Interviewer: The target is an acyl carrier protein from Kitasatospora, with this sequence: MTDIASEQIPDVISQLVNLIAPTKKDRIGPDTKLVSELGYHSLAMVQMGLTLEDVFEFDGLPQERASALETVQEITDLVRELLDEGEGVLPTVDHLQSIVVPLGGDWPPAS

The starting binder is this nanobody: QVQLQESGGGLVQPGGSLRLSCAASGTILGNSNNGWYRQAPGKERELVASITKTGRTQYAESVEGRFTISRDNVKNTLYLQMNSLKPEDTAMYYCRDIRSNSWGQGTQVTVSS

Predicted complex (target, then binder):
Amino acid sequence: MTDIASEQIPDVISQLVNLIAPTKKDRIGPDTKLVSELGYHSLAMVQMGLTLEDVFEFDGLPQERASALETVQEITDLVRELLDEGEGVLPTVDHLQSIVVPLGGDWPPAS
Amino acid sequence: QVQLQESGGGLVQPGGSLRLSCAASGTILGNSNNGWYRQAPGKERELVASITKTGRTQYAESVEGRFTISRDNVKNTLYLQMNSLKPEDTAMYYCRDIRSNSWGQGTQVTVSS
Repeated sequence: MTDIASEQIPDVISQLVNLIAPTKKDRIGPDTKLVSELGYHSLAMVQMGLTLEDVFEFDGLPQERASALETVQEITDLVRELLDEGEGVLPTVDHLQSIVVPLGGDWPPAS
Repeated sequence: QVQLQESGGGLVQPGGSLRLSCAASGTILGNSNNGWYRQAPGKERELVASITKTGRTQYAESVEGRFTISRDNVKNTLYLQMNSLKPEDTAMYYCRDIRSNSWGQGTQVTVSS
């Protein structure tokens, strides 16, 4: 089984953010705004938080922190912080695929 | 009341092995993610190894291949097997239960010739 590398975290986050987004974009960067650009409403924010818990196996991810995130980079920074503190693990490729494929994606992304 | 008690530390020569134990009461370790952390004098506490409630493990780069984290859910105990010890591994070692955010008091590991 192959684990996702820590260097791939930004790419994983960008894909998950776009797959969950009510308004999908061809390009997502670190400064992309969840609400104003991707149409995230409160339910989508909850879904994003729960998806992060599932992908990275976080135990007790604070939903208040997840719902306060404004940009893609802030999500990436939170995930890195939690992993560095031992709060979860990097996913295997198979585990990540089990989450992104039902959302209509693929890992690694086709392009 | 959650209590975590580390044991198994000591003085060992480079290349030696130690096995740390963390016995828990007041929480069930297997219902949470757990980890071993260490702090050397003058340094910040750092993650050494973690294990999720599903049994997935992760290691600091400096210890990968030498240390093994494991959990015995019957004994409610977390372990760290440390092999091929180096002087750089000298530190106070702590266990942590993530759900309760509880820490043990620490056990000293000293690696010197």

Designer: Every structure here is a computed model of the two proteins together, so the binding outcomes are predictions rather than measurements.

Interviewer: Numbering each chain sequentially, the first step changes binder Ser50 to Leu, in CDR2. What happens?

Designer: The substitution is predicted to be deleterious. Ser50 only grazes target Gly86, Gly88 and Val89, and with leucine the binder has no reliable placement. A large side chain may not fit so close to this target loop. The starting design remains the parent, the one we build on.

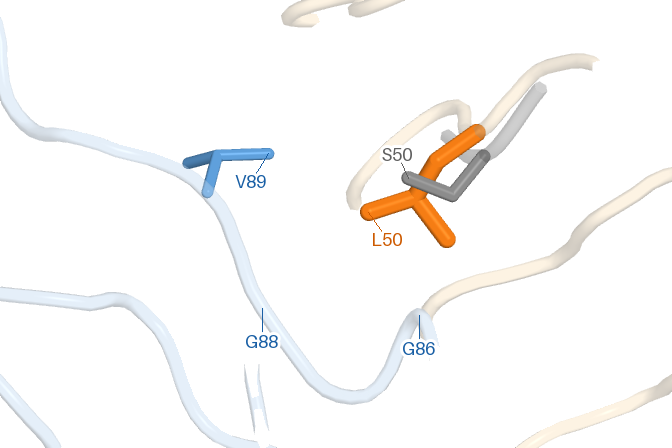
Binder Ser50 to Leu beside target Gly86, Gly88 and Val89, with the old side chain gray, the new one orange and target residues blue. Dashes in these pictures mark polar contacts in a single prediction; the discussion ignores those that don't recur across predictions.

Interviewer: What about Arg96 to Asn, in the binder's CDR3?

Designer: Predicted affinity falls sharply. Arg96 forms a salt bridge with target Glu87 and a hydrogen bond to the backbone of target Glu85, while the variant yields no trustworthy complex. Asparagine is shorter and uncharged, so it probably cannot replace those interactions. Arg96 stays.

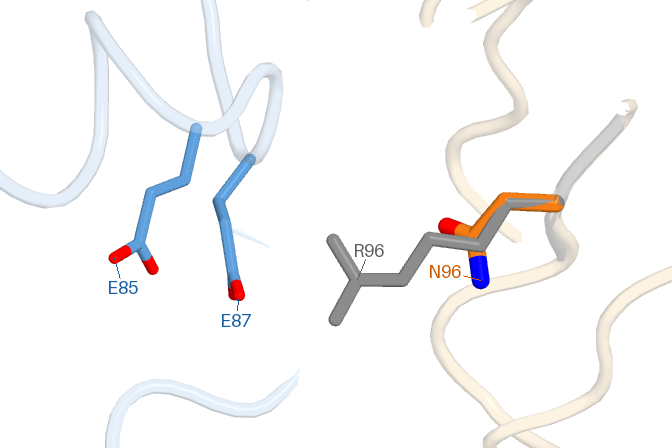
Binder Arg96 to Asn, overlaid on the parent's pose, with target Glu85 and Glu87.

Interviewer: And Ile98 to Thr, in the same binder loop?

Designer: That is expected to reduce affinity, so the parent is unchanged. Ile98 makes only glancing contact with target Asp59, Gly86 and Glu87, yet threonine leaves the binding geometry uncertain. Such light contacts do not explain the loss.

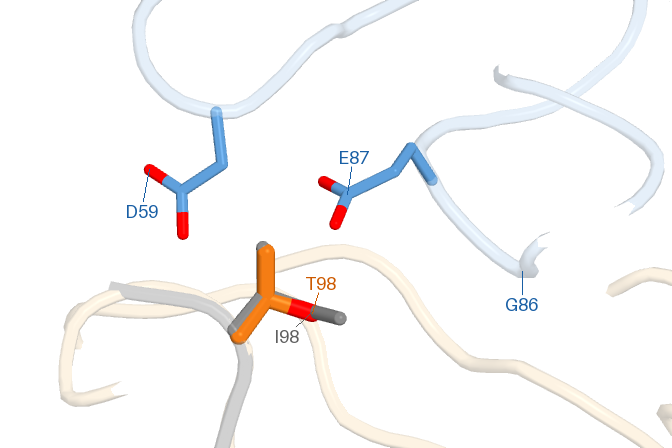
Binder Ile98 to Thr near target Asp59, Gly86 and Glu87.

Interviewer: How does binder Thr54 to Val, in CDR2, fare?

Designer: It is predicted to be neutral. The threonine hydrogen-bonds to target Glu57, whereas valine, similar in shape but lacking the hydroxyl, merely brushes it. The bond may be worth little because water can satisfy the same groups. The parent keeps Thr54.

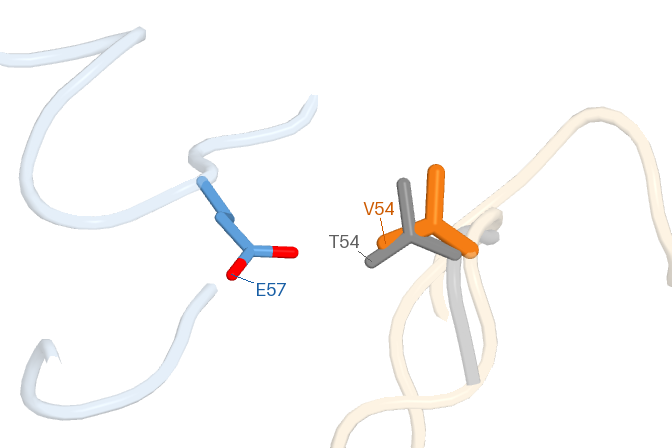
Binder Thr54 to Val beside target Glu57.

Interviewer: The next step takes binder Ser50 to Thr. What is the effect?

Designer: The predicted effect is positive. Where serine hardly reaches the target loop, threonine rests against target Val89, and binder Gln58 gains a hydrogen bond to the backbone of target Leu90. One extra methyl group seems to fill a space too small for leucine. This variant becomes the parent.

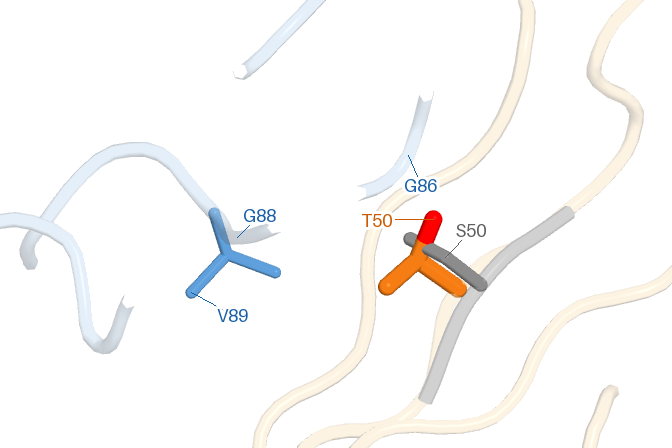
Binder Ser50 to Thr with target Gly86, Gly88 and Val89.

Interviewer: On that parent, what does binder Ile98 to Asn do?

Designer: Predicted affinity rises. Isoleucine's marginal contacts give way to a hydrogen bond with the backbone of target Gly86, although binder Arg96 loses its bond to the backbone of target Glu85. Threonine is polar too, so the gain probably depends on the reach and geometry of asparagine's amide. Asn98 is carried forward with Thr50.

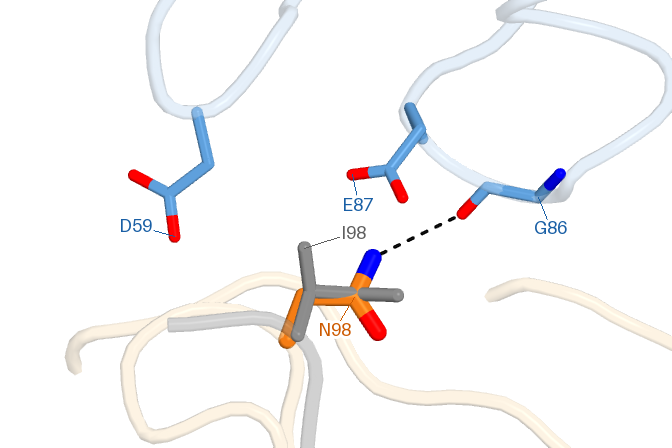
Binder Ile98 to Asn alongside target Asp59, Gly86 and Glu87.

Interviewer: In the binder's CDR1, what comes of Asn33 to Ala?

Designer: It is predicted to be strongly deleterious. Asn33 hydrogen-bonds to the target backbone at both Glu57 and Glu87 and lies against target Asp59. With alanine, no convincing arrangement emerges. The amide appears to tie two target loops to the binder, which a methyl group cannot do. Asn33 is retained.

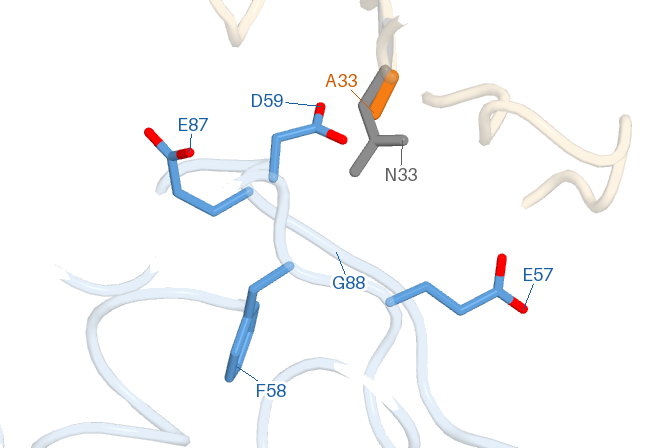
Binder Asn33 to Ala among target Glu57, Phe58, Asp59, Glu87 and Gly88.

Interviewer: And binder Asn33 to Glu?

Designer: The predicted effect is again very negative, and the substitution is dropped. The binder cannot be placed with confidence. Glutamate lacks the amide's ability to donate hydrogen bonds to the backbone, and it would bring a negative charge near target Glu57, Asp59 and Glu87. Either could contribute.

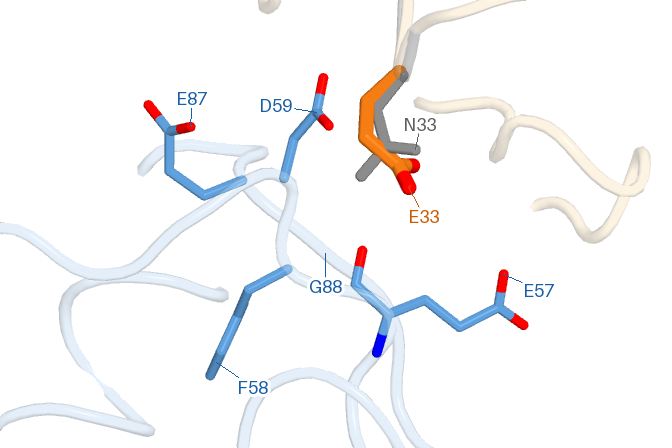
Binder Asn33 to Glu, overlaid on the parent's pose, with target Glu57, Phe58, Asp59, Glu87 and Gly88.

Interviewer: Back in CDR2, what about binder Thr54 to Asn?

Designer: Predicted affinity is essentially unchanged. Asparagine hydrogen-bonds to target Glu57 just as threonine does. Together with the valine result, this suggests a tolerant position where keeping or losing that bond matters little. Thr54 stays in the parent.

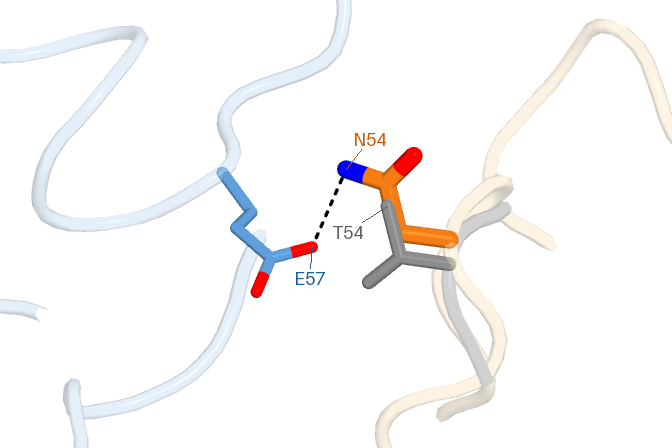
Binder Thr54 to Asn next to target Glu57.

Interviewer: What follows from changing binder Asn98 to His?

Designer: Histidine is expected to reduce affinity. It preserves the hydrogen bond to the backbone of target Gly86, adds one to target Glu87 and sits against both residues. Binder Arg56 also comes to rest on target Glu57. These richer contacts do not account for the decline, though fitting the larger ring may carry a cost. The parent keeps Asn98.

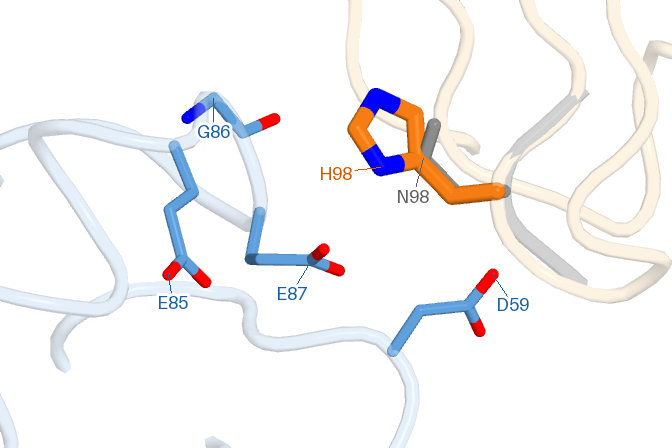
Binder Asn98 to His with target Asp59, Glu85, Gly86 and Glu87.

Interviewer: How about Thr52 to His, in the binder's CDR2?

Designer: Predicted affinity falls steeply. Thr52 hydrogen-bonds to target Glu57 and nestles against it and target Val89, but the histidine variant has no dependable pose. The ring is plausibly too bulky for the space between them. The parent stands.

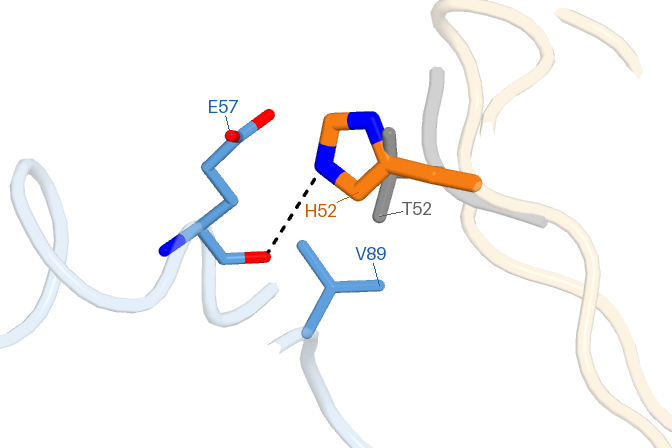
Binder Thr52 to His beside target Glu57 and Val89.

Interviewer: What does the step from binder Asn33 to Ser give?

Designer: A large negative predicted effect. The modeled binder adopts a different pose, in which Ser33 touches the target's Leu50 and hydrogen-bonds to its Asp54 through both side chain and backbone. The position's links to target Glu57 and Glu87 are gone. Serine may be too short to span them, and alanine, glutamate and serine together point to a need for the amide. Asn33 remains.

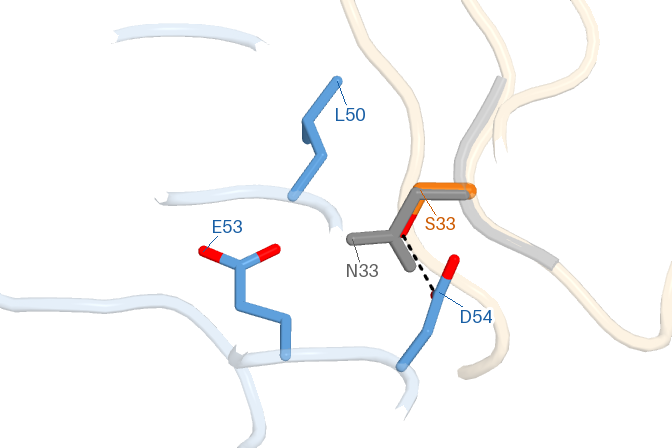
Binder Asn33 to Ser, with the parent overlaid on the variant's pose, near target Leu50, Glu53 and Asp54.

Interviewer: And Arg99 to Thr, in the binder's CDR3?

Designer: This substitution is predicted to be neutral. Arginine's salt bridge with target Asp59 is replaced by the faintest contact. Binder Ser32 and Lys53 also engage that aspartate, which may make this bridge dispensable. With nothing gained, Arg99 is kept.

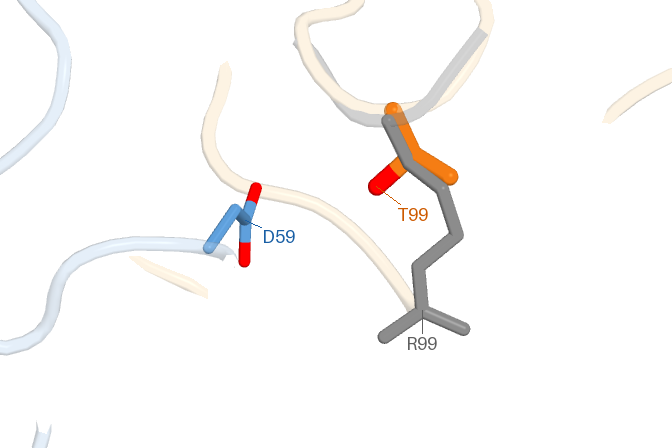
Binder Arg99 to Thr next to target Asp59.

Interviewer: What happens with binder Arg96 to Ile?

Designer: It is expected to reduce affinity greatly. In this parent Arg96 still pairs with target Glu87, and isoleucine leaves the complex poorly defined. Since the bond to the backbone of target Glu85 is already absent, the likely loss shared by isoleucine and asparagine is the long, positively charged side chain and its salt bridge. The arginine stays.

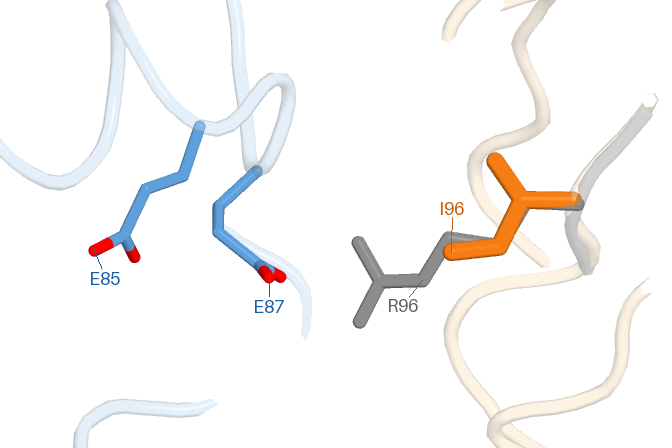
Binder Arg96 to Ile, overlaid on the parent's pose, with target Glu85 and Glu87.

Interviewer: How does binder Gln58 to Ala, in CDR2, turn out?

Designer: The predicted effect is negative. Gln58 lies along target Val89 and Leu90 and hydrogen-bonds to the latter's backbone. Alanine retains only the Val89 contact. Binder Arg56 gains packing against target Glu57, but apparently not enough to offset losing hold of Leu90. Gln58 is retained.

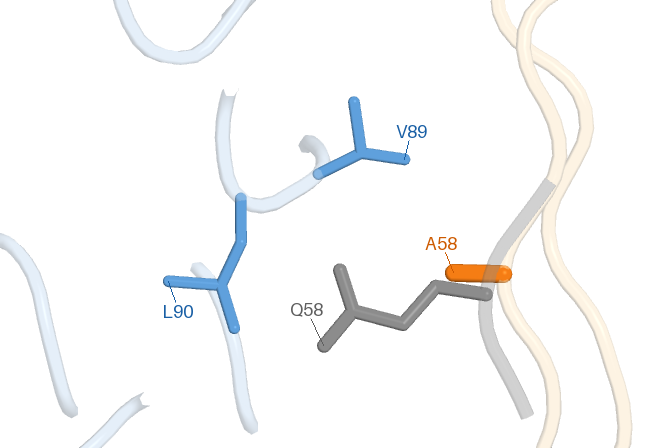
Binder Gln58 to Ala alongside target Val89 and Leu90.

Interviewer: What about binder Thr52 to Val?

Designer: Valine is predicted to be beneficial. It gives up the hydrogen bond to target Glu57 but still packs against that residue and target Val89, and now against target Gly88 too. Unlike histidine, it preserves threonine's compact, branched shape, and a methyl seems to suit this spot better than a hydroxyl. Val52 is carried forward.

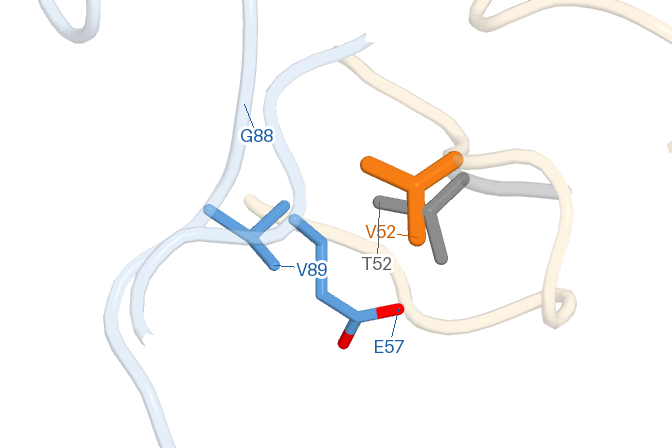
Binder Thr52 to Val with target Glu57, Gly88 and Val89.

Interviewer: Which design is best overall?

Designer: The one combining Ser50 to Thr, Ile98 to Asn and Thr52 to Val. Its predicted affinity is far above that of the start, and its interface is modeled with confidence. Its sequence is: QVQLQESGGGLVQPGGSLRLSCAASGTILGNSNNGWYRQAPGKERELVATIVKTGRTQYAESVEGRFTISRDNVKNTLYLQMNSLKPEDTAMYYCRDNRSNSWGQGTQVTVSS

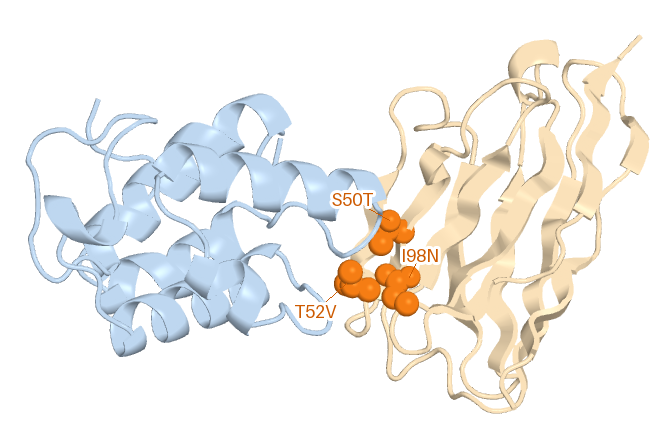
The whole final complex, with the target pale blue, the binder pale orange and the substituted side chains Thr50, Val52 and Asn98 as orange spheres.

Interviewer: So what does this target want from a binder?

Designer: The predictions favor a binder that grips the backbone of the target's loops and complements their negative charge. The clearest requirements are an amide at binder position 33, bridging the backbones of target Glu57 and Glu87, and a long positive side chain at 96, paired with target Glu87. Binder Asn98 and Gln58 add amide hydrogen bonds to the backbones of target Gly86 and Leu90, respectively. Beside target Val89, small branched side chains are preferred: threonine at binder position 50 and valine at 52.

Binder positions 54 and 99 tolerate the substitutions tried. Binder Lys53 forms a modeled salt bridge with target Asp59, and Arg56 with target Asp3 and Glu57, but their importance is untested, as is that of binder Ser32 and framework residues Tyr37 and Leu47.

On the binder, the predictions argue against bulk at 50 or 52, replacing Asn33, removing the charge at 96, trimming Gln58, and threonine or histidine at 98. They favor side chains of fitting size and hydrogen-bond geometry over those that simply make more contacts.